# Shaping an antibody to the aromatic face of a CspA-family protein

A lone histidine sits on the surface of this target, next to a patch of phenylalanines and within reach of loops carrying lysines and acidic residues. The target is a stress protein of the CspA family, and the binder is an antibody Fv. Every structure and binding outcome described here comes from a computer prediction, and none has been measured.

Target sequence: MQEGTVKFFNEAKGFGFITPADGSKDIFVHSSGLNTRSIQENDKVVFDVQKSDKGLNAVNVKLA

Starting antibody: VH: DVQLVESGGGLVQPGGSRKLSCAASGFTFSKYAMHWVRQAPEMGLEWVAYIQGGNDNQYYGDTVKGRFTISRDNPKNTLFLQMTSLRSEDTAMYYCARVLGDLFIPIFAMAYWGQGTSVTVSS VL: NIMLTQSPSSLAVSAGERVTMSCKSTQSLFQKHLKKIQLAWYQQKPGQSPKLLIYWASTRASGVPDRFTGSGSGTDFTLTINSVQPEDLAVYYCHQSLDGDTFGGGTKLEIK

This is the structural model for those sequences.
């Protein structure tokens, strides 16, 4: 589980990016990966990283 | 092959209700956002509604908000548009459309379209 | 609420001519995190469903002939058809997906 800050989130289109606190590259998040109703820019979050054939994405995203 | 087939159109009286269906095949339905788009006779395209892939979040055009409900049955590969309080200006060809990208590829252009189903609201 | 204005509303050209049509938005369509312009072009032939031609302002969809090119940035976008063919008779629509979804009013292309 990692910490990060929401870079942006488009609620209608259901996607955004999270900037990890450890300085690694921004991580894609789809709304289906949220364990909260919504997120918005500058929210502090905790999350897991899932690896797929299309890259890395954030899952189990919660407000910190 | 991606295929989308709309059904459920027809003639309906003002104030009436109608439920449209879109049968999807050739792709993993639950991974893609879907749209309804309509076109009144001799008119341009008007976006009606959008439902996300991976969850059931719905969004609506201003002209249909409160009257229309988009939904999906992922096990049955079917998209729906429930229409109520129909008006003459709802007369149109109704298309379902699939976005190009899946949950993890954010390309929102409408890459695949059905052939449409016609709804006529008239006395 | 992003509006799209297409011009001209209609035009007629001879086969083989170069055609340019415009789509203008009330706001920039650049999505800064994706680094992609959220503009697409569709072709609708008489009696048919729309077909995706261009997405991200300038990327041709699969199977679309090279004579179709999209260009532009910010709020001003152009669809160009180099050497128009008789089968290009259609209405062309632009579409934004940056904030909600909006179609332009269309440009009707006729072939003389």
């Amino acid at each position: 589980m990692q910490e990060g800050t929401v870079k942006f989130f488009n609620e209608a289109k259901g996607f955004g990016f999270i900037t990890p606190a450890d300085g690694s590259k921004d991580i894609f998040v789809h709304s289906s990966g949220l364990n909260t109703r919504s997120i918005q820019e500058n929210d502090k979050v905790v999350f897991d990283v899932q690896k797929s054939d299309k890259g890395l994405n954030a899952v189990n995203v919660k407000l910190a | 092959d991606v295929q989308l087939v709309e059904s459920g159109g027809g003639l309906v009286q003002p104030g009436g209700s109608r439920k449209l269906s879109c049968a999807a095949s050739g792709f993993t339905f639950s991974k893609y956002a879907m749209h309804w788009v309509r076109q009144a006779p001799e008119m341009g395209l008007e976006w009606v509604a959008y439902i996300q892939g991976g969850n059931d979040n719905q969004y609506y055009g201003d002209t249909v908000k409160g009257r229309f409900t988009i939904s999906r049955d992922n096990p049955k590969n079917t998209l729906f548009l429930q229409m109520t309080s129909l008006r003459s200006e709802d007369t149109a060809m109704y298309y379902c459309a699939r976005v190009l990208g899946d949950l993890f590829i954010p390309i929102f252009a409408m890459a695949y379209w059905g052939q449409g189903t016609s709804v006529t609201v008239s006395s | 609420n992003i509006m799209l204005t297409q011009s001209p509303s209609s035009l007629a050209v001879s086969a083989g001519e170069r055609v340019t049509m415009s789509c203008k938005s009330t706001q920039s369509l650049f999505q800064k995190h994706l680094k992609k312009i959220q503009l697409a072009w569709y072709q609708q032939k008489p009696g048919q469903s729309p077909k995706l031609l261009i997405y991200w302002a300038s990327t041709r969809a699969s199977g679309v002939p090279d004579r179709f090119t999209g260009s532009g940035s910010g709020t001003d976008f152009t669809l160009t058809i180099n050497s128009v063919q008789p089968e290009d008779l259609a209405v062309y629509y632009c579409h934004q997906s940056l904030d909600g979804d909006t179609f332009g009013g269309g440009t009707k292309l006729e072939i003389k």

The prefixes H: and L: mark the antibody's heavy and light chains, and residues without a prefix belong to the target. Numbering runs sequentially along each chain and follows no antibody scheme.

In the starting model, CDR-H3 and CDR-L1 cover the strand residues Phe8, Phe15, Phe17 and Phe28, with CDR-H3 also reaching His30 and Lys54. CDR-H2 forms hydrogen bonds with Ser31 and the backbone of Glu11 and Ala12, while L:Asp101 in CDR-L3 pairs with Lys13. Each design is built on the best one so far, called the template, and is compared with it.

## H:p.Phe104Arg

What happens when this CDR-H3 phenylalanine becomes an arginine? The design underperforms in silico. H:Phe104 rests against Phe28 and Asn57, whereas the arginine forms a salt bridge with Asp53 and lies against Lys54 and Asn57, leaving Phe28. An exposed ion pair competes with water, so it may be poor compensation for the aromatic contact.

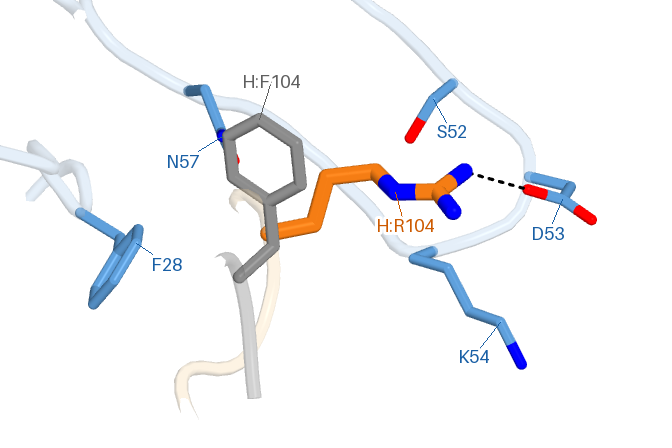
H:p.Phe104Arg near Phe28, Asp53, Lys54 and Asn57, with the old side chain gray, the new one orange and target residues blue. Throughout, dashed lines are the polar contacts of just the one model drawn; a bond that most other predictions lack is treated as absent in the text.

## H:p.Tyr59Glu

How does glutamate fare in place of this CDR-H2 tyrosine? It is predicted to weaken binding. The tyrosine touches Ala12 and hydrogen-bonds to the Glu11 backbone, and glutamate keeps only the Ala12 contact. The bond from H:Asn55 to Ser31 also disappears. A charged glutamate cannot donate a hydrogen bond as the tyrosine hydroxyl can, and it may be unwelcome near acidic Glu11.

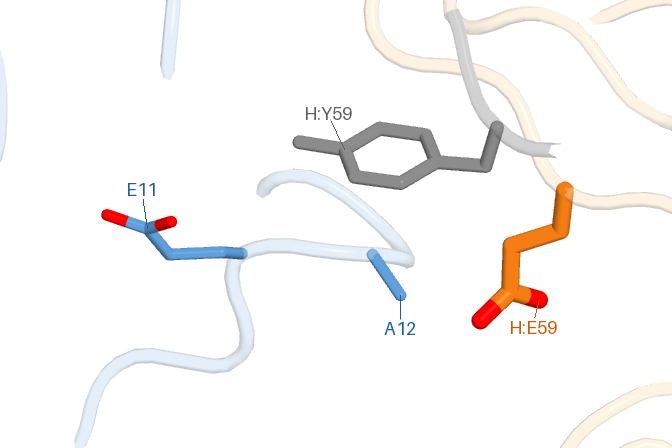
H:p.Tyr59Glu beside Glu11 and Ala12.

## H:p.Gly54Lys, H:p.Leu103Ile, H:p.Pro106Val and L:p.Gly100Arg

What comes of replacing two glycines with basic residues while altering CDR-H3 twice? A far weaker binder is expected. In the template, H:Gly54 grazes Ser32, L:Gly100 grazes Lys13, H:Leu103 meets His30, and H:Pro106 sits on Phe15 and Phe28. The variant cannot be placed reliably on the target, so its contacts are unknown. Crowding at the glycines or a change in loop shape without proline could be responsible.

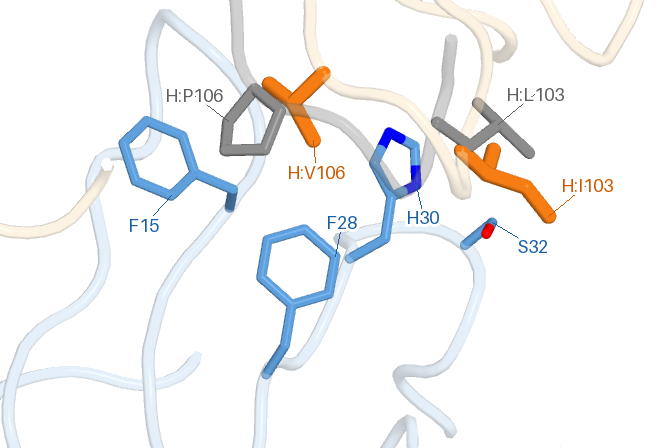
H:p.Leu103Ile and H:p.Pro106Val with Phe15, Phe28, His30 and Ser32.

## H:p.Tyr50Glu, H:p.Leu103Ile, L:p.Ser97Leu and L:p.Gly100Ala

Where does this mix of one acidic and three aliphatic replacements lead? Predicted binding stays about level, and the template is unchanged. H:Glu50 gives up the tyrosine's contact with Lys13 and only brushes Ala12. H:Ile103 still meets His30, and L:Leu97 stays at the fringe of Lys13, as the serine does.

New backbone hydrogen bonds link L:Ala100 to Lys13 and L:Leu98 to Asn10, and L:Gln31 reaches Phe15. Gains and losses may cancel. Isoleucine at H:103 is tolerated here, making it an unlikely sole cause of the previous result.

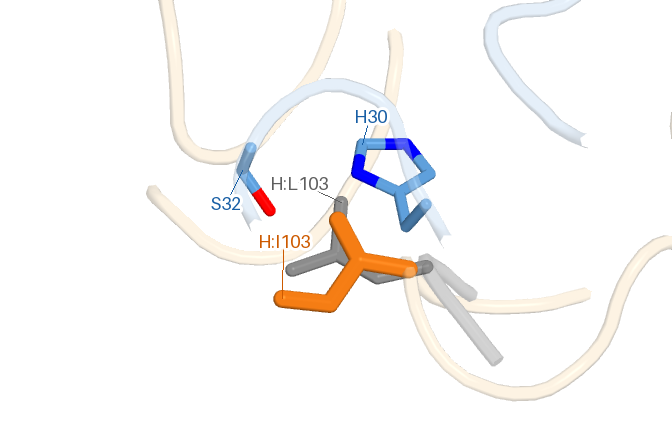
H:p.Leu103Ile next to His30 and Ser32.

## H:p.Gln52Lys

What does lysine do in place of this CDR-H2 glutamine? The design underperforms by a wide margin in silico, and the model finds no dependable binding position. H:Gln52 ties Ser31 to the backbone of Glu11 and Ala12 through hydrogen bonds. Its amide can both donate and accept, while lysine can only donate and brings a positive charge close to Lys13. Because this edit is made alone, it points to the glutamine as an anchor.

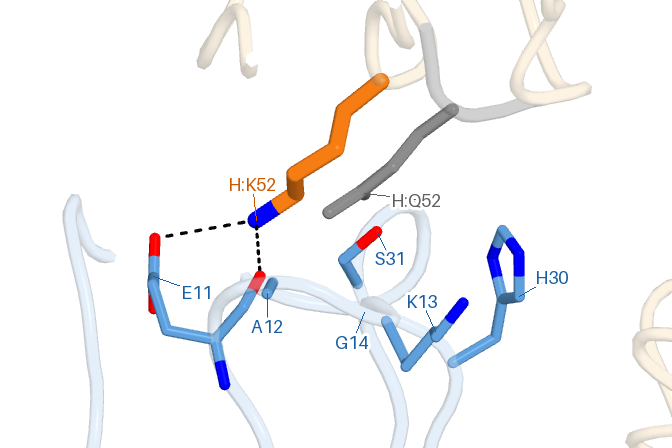
H:p.Gln52Lys among Glu11, Ala12, Lys13, Gly14, His30 and Ser31.

## H:p.Ile105Glu

How does the interface respond to an acid at this CDR-H3 position? The edit is predicted to strengthen binding, and the design becomes the template. Isoleucine simply lies against Lys54. Glutamate preserves that contact and adds a salt bridge, while H:Phe104 also comes to touch Lys54. A lysine offers a hydrocarbon stem and a charged tip, and glutamate appears to make use of both.

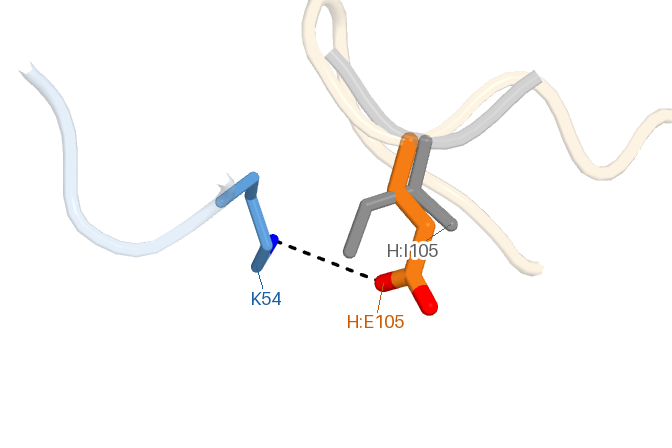
H:p.Ile105Glu alongside Lys54.

## H:p.Leu103Met and L:p.His33Tyr

What follows from pairing methionine in CDR-H3 with tyrosine in CDR-L1? The pair outperforms in silico, and both edits are carried forward. The partners stay the same: His30 for H:103, and Lys7, Phe8 and Phe17 for L:33. Flexible methionine may settle more closely against the histidine, or the larger tyrosine may cover the phenylalanines better. The contacts alone neither explain the gain nor divide the credit.

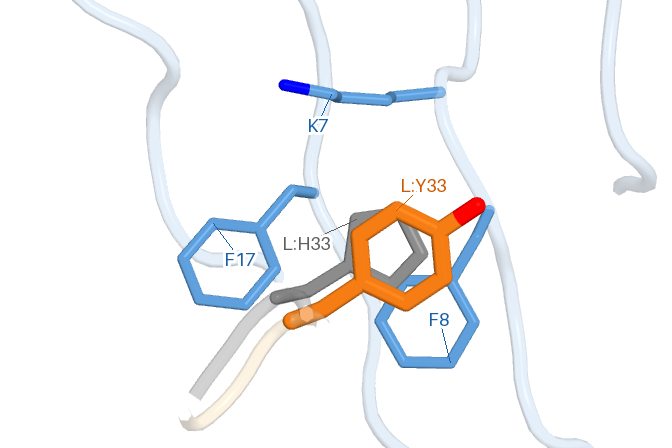
L:p.His33Tyr against Lys7, Phe8 and Phe17.

## H:p.Met103Leu and H:p.Glu105Ile

What if both CDR-H3 positions return to their starting residues while L:Tyr33 stays? This design is expected to be a weaker binder. Leucine still touches His30 and isoleucine still touches Lys54, but the salt bridge is gone. That fits the earlier gain from glutamate, although the double reversal leaves methionine's own contribution unsettled.

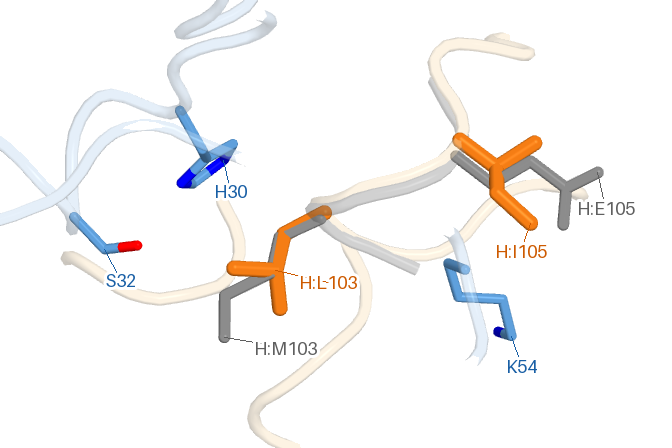
H:p.Met103Leu and H:p.Glu105Ile with His30, Ser32 and Lys54.

## H:p.Met103Ser, H:p.Phe104Trp, H:p.Phe108Met and L:p.Tyr33Trp

How do two tryptophans, a serine and a methionine work together? They are predicted to weaken binding sharply. H:Trp104 spreads along the stretch from Gln50 to Asn57, where phenylalanine touches just Lys54 and Asn57. H:Ser103 keeps His30 and adds a backbone hydrogen bond to Asn57, H:Met108 keeps Lys13 and Phe15, and L:Trp33 loses Lys7.

Although H:Tyr59 and L:Ser97 gain hydrogen bonds, H:Glu105 loses Lys54 entirely and H:Asn55 releases Ser31. The bulky H:Trp104 may displace the salt bridge, but no edit is isolated. A broader footprint need not mean better predicted binding.

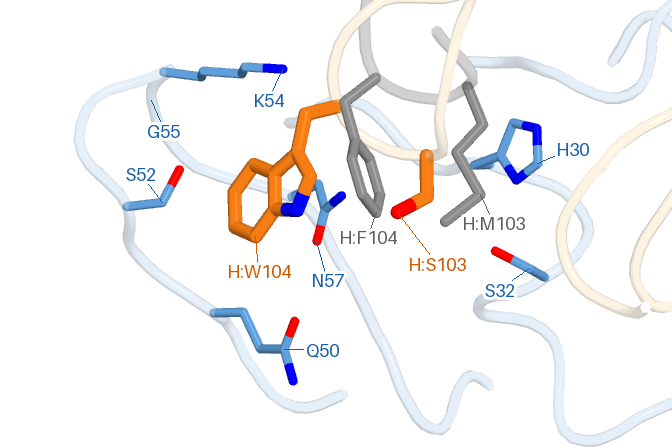
H:p.Phe104Trp and H:p.Met103Ser near His30, Ser32, Gln50, Ser52, Lys54, Gly55 and Asn57.

## H:p.Tyr50Ile, H:p.Asn55Leu, H:p.Met103Tyr and L:p.Gln31Met

What results from these replacements across CDR-H2, CDR-H3 and CDR-L1? The design underperforms heavily in silico, with no trustworthy docked arrangement. In the template, H:Tyr50 only skims Ala12 and Lys13, and L:Gln31 skims Phe8 and Phe15. The firmer contacts are H:Asn55 with Ser31 and H:Met103 with His30. Leucine cannot reproduce the asparagine's hydrogen bond, and tyrosine may crowd the histidine, though neither explanation is tested separately.

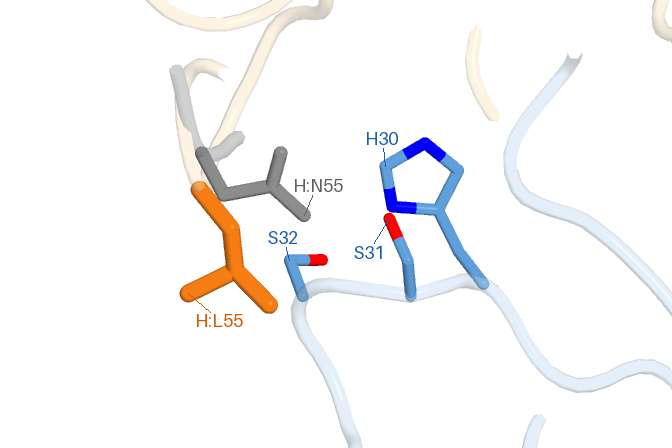
H:p.Asn55Leu near His30, Ser31 and Ser32, with the variant laid onto the template's pose.

## H:p.Asp102Tyr

What changes when this CDR-H3 aspartate becomes a tyrosine? Predicted binding is essentially unchanged, so the template stays. Aspartate forms a salt bridge with Lys54, whereas tyrosine hydrogen-bonds to Asp53 and lies against both Asp53 and Lys54. Meanwhile H:Phe104 shifts from Lys54 toward Phe28 and His30. The exchange may be even because H:Glu105 still supplies a negative partner for the lysine.

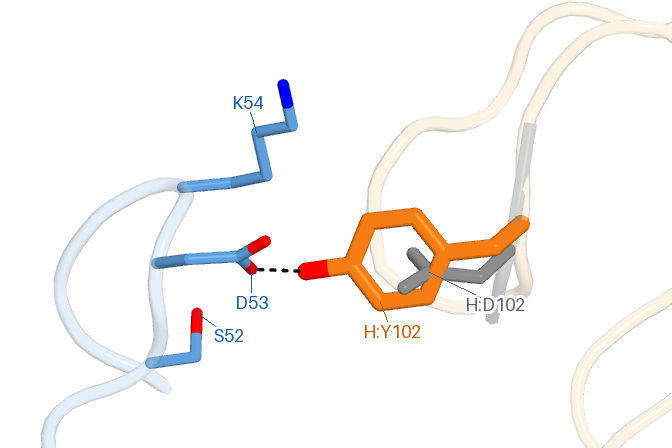
H:p.Asp102Tyr by Ser52, Asp53 and Lys54.

## H:p.Tyr50Leu, H:p.Asn57Lys, H:p.Asp102Tyr and L:p.Gly100Val

How does the same tyrosine fare alongside three other edits? The design is expected to be a stronger binder, and all four edits enter the template. H:Tyr102 again trades the salt bridge for a hydrogen bond to Asp53 and contact with Lys54. H:Lys57 reaches the backbone of Arg37, where asparagine has no lasting contact. H:Leu50 remains peripheral, and L:Val100 lacks even glycine's slight contact with Lys13.

Elsewhere, H:Tyr59 settles against Glu11, L:Gln31 against Phe8, and H:Phe104 moves from Lys54 to His30. Since the tyrosine alone is neutral, the gain seems to require its companions. The long reach of H:Lys57 is a plausible but unproven contributor.

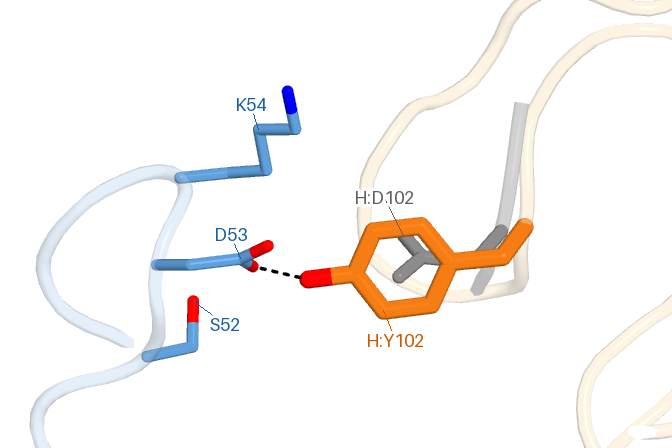
H:p.Asp102Tyr in this combination, with Ser52, Asp53 and Lys54.

## H:p.Glu105Tyr and H:p.Pro106Ala

What is the effect of changing these CDR-H3 neighbors together? A large drop in binding strength is predicted. Tyrosine touches Lys54 and hydrogen-bonds to its backbone but cannot form the salt bridge. Alanine retains Phe28 while losing proline's contact with Phe15.

CDR-H2 picks up contacts with Gly14 and Ser31 through H:Gln52 and H:Gly53, yet H:Gln52 loses its bonds to Glu11 and Ser31, and H:Asn55 loses its bond to Ser31. This suggests that disturbing CDR-H3 can shift the whole binder.

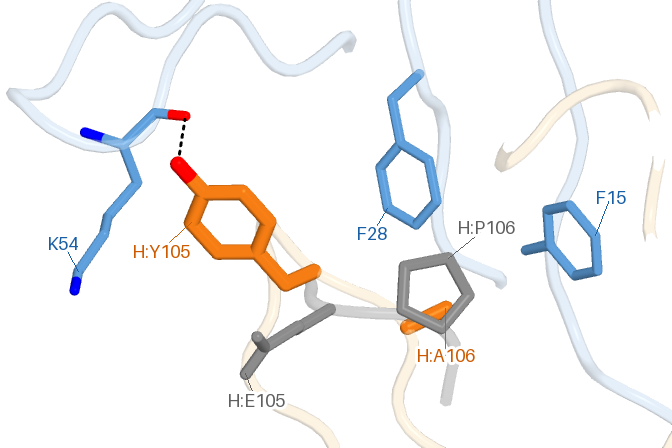
H:p.Pro106Ala and H:p.Glu105Tyr with Phe15, Phe28 and Lys54.

## H:p.Tyr59Val, H:p.Phe108Asp, L:p.Leu34Arg and L:p.Leu98Glu

How do a valine and three charged residues suit the site? The design falls far below the template in silico. H:Asp108 keeps Lys13 but loses Phe15, and L:Arg34 keeps Phe15 but loses Phe17. H:Val59 holds Ala12 without the tyrosine's bond to Glu11, L:Glu98 loses the backbone bond to Asn10, and H:Phe104 leaves Asn57. Placing charges against the phenylalanines probably carries a cost in shed water, but the other losses may matter too.

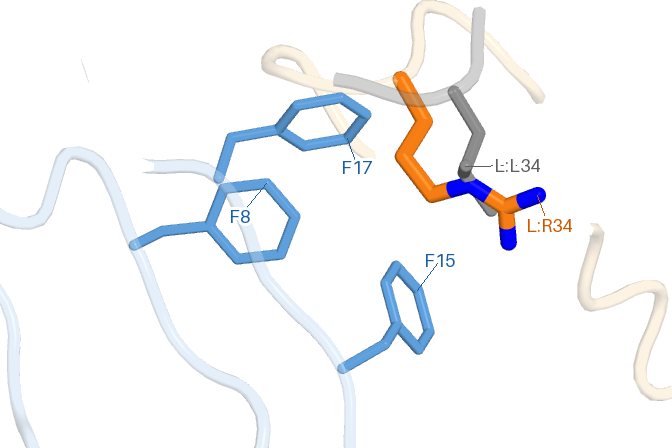
L:p.Leu34Arg facing Phe8, Phe15 and Phe17.

## H:p.Glu105Gln and L:p.Tyr33Trp

What do an amide at H:105 and a larger ring at L:33 bring? Together they are predicted to weaken binding. Tryptophan keeps tyrosine's partners, Lys7, Phe8 and Phe17. Glutamine has nearly the shape of glutamate and still touches Lys54, but makes no salt bridge. The missing charge is the likelier cause, though tryptophan may share the blame.

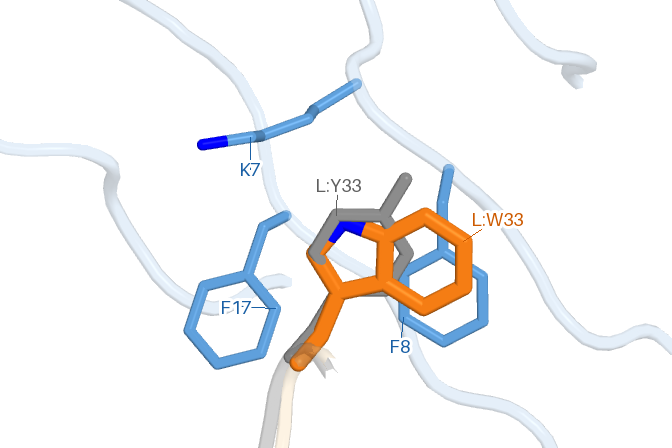
L:p.Tyr33Trp with Lys7, Phe8 and Phe17.

## L:p.Gln31Tyr

What happens when another tyrosine enters CDR-L1? The design is expected to be a much weaker binder. Glutamine lies against Phe8 and Phe15, while tyrosine keeps Phe15, leaves Phe8 and hydrogen-bonds to Asn10. Both L:Tyr33 and L:Leu34 lose Phe17, and L:Leu98 loses its bond to Asn10. The rigid ring seems to push its neighbors out of position, even on an aromatic surface.

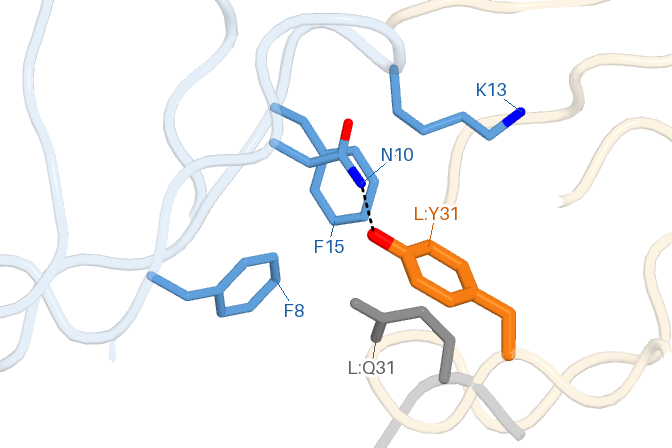
L:p.Gln31Tyr among Phe8, Asn10, Lys13 and Phe15.

## The resulting design and the target's preferences

The best design carries H:p.Tyr50Leu, H:p.Asn57Lys, H:p.Asp102Tyr, H:p.Leu103Met, H:p.Ile105Glu, L:p.His33Tyr and L:p.Gly100Val. It far outperforms the starting antibody in silico, and its interface is modelled with confidence.

Final antibody: VH: DVQLVESGGGLVQPGGSRKLSCAASGFTFSKYAMHWVRQAPEMGLEWVALIQGGNDKQYYGDTVKGRFTISRDNPKNTLFLQMTSLRSEDTAMYYCARVLGYMFEPIFAMAYWGQGTSVTVSS VL: NIMLTQSPSSLAVSAGERVTMSCKSTQSLFQKYLKKIQLAWYQQKPGQSPKLLIYWASTRASGVPDRFTGSGSGTDFTLTINSVQPEDLAVYYCHQSLDVDTFGGGTKLEIK

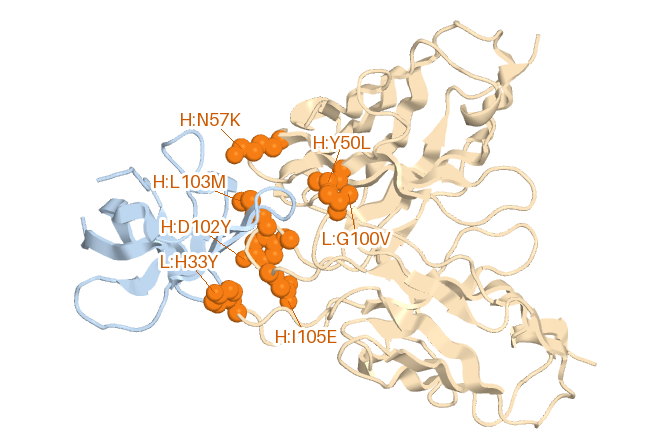
The whole final complex, with the target pale blue, the binder pale orange and side chains that differ from the start as orange spheres.

The predictions favor an uncharged, close-fitting cover for the target's phenylalanines: H:Pro106 over Phe15 and Phe28, H:Phe108 over Phe15, and L:Gln31, L:Tyr33 and L:Leu34 across Phe8, Phe15 and Phe17. At His30 they favor the nonpolar pair H:Met103 and H:Phe104, although methionine's advantage is never isolated.

Around this core, the clearest predicted gain comes from an acid at H:105 facing Lys54. The models also favor keeping the hydrogen-bonding amide of H:Gln52 and the hydroxyl-bearing ring of H:Tyr59. H:Asn55 at Ser31, H:Lys57 at Arg37, H:Tyr102 at Asp53 and L:Asp101 at Lys13 complete the rim, with less evidence for their individual worth.

The predictions argue against lysine at H:52, glutamate at H:59, arginine at H:104 and tyrosine at L:31. More tentatively, they discourage charges over the aromatic patch, removal of H:Pro106, and bulky side chains that win new contacts by displacing established ones.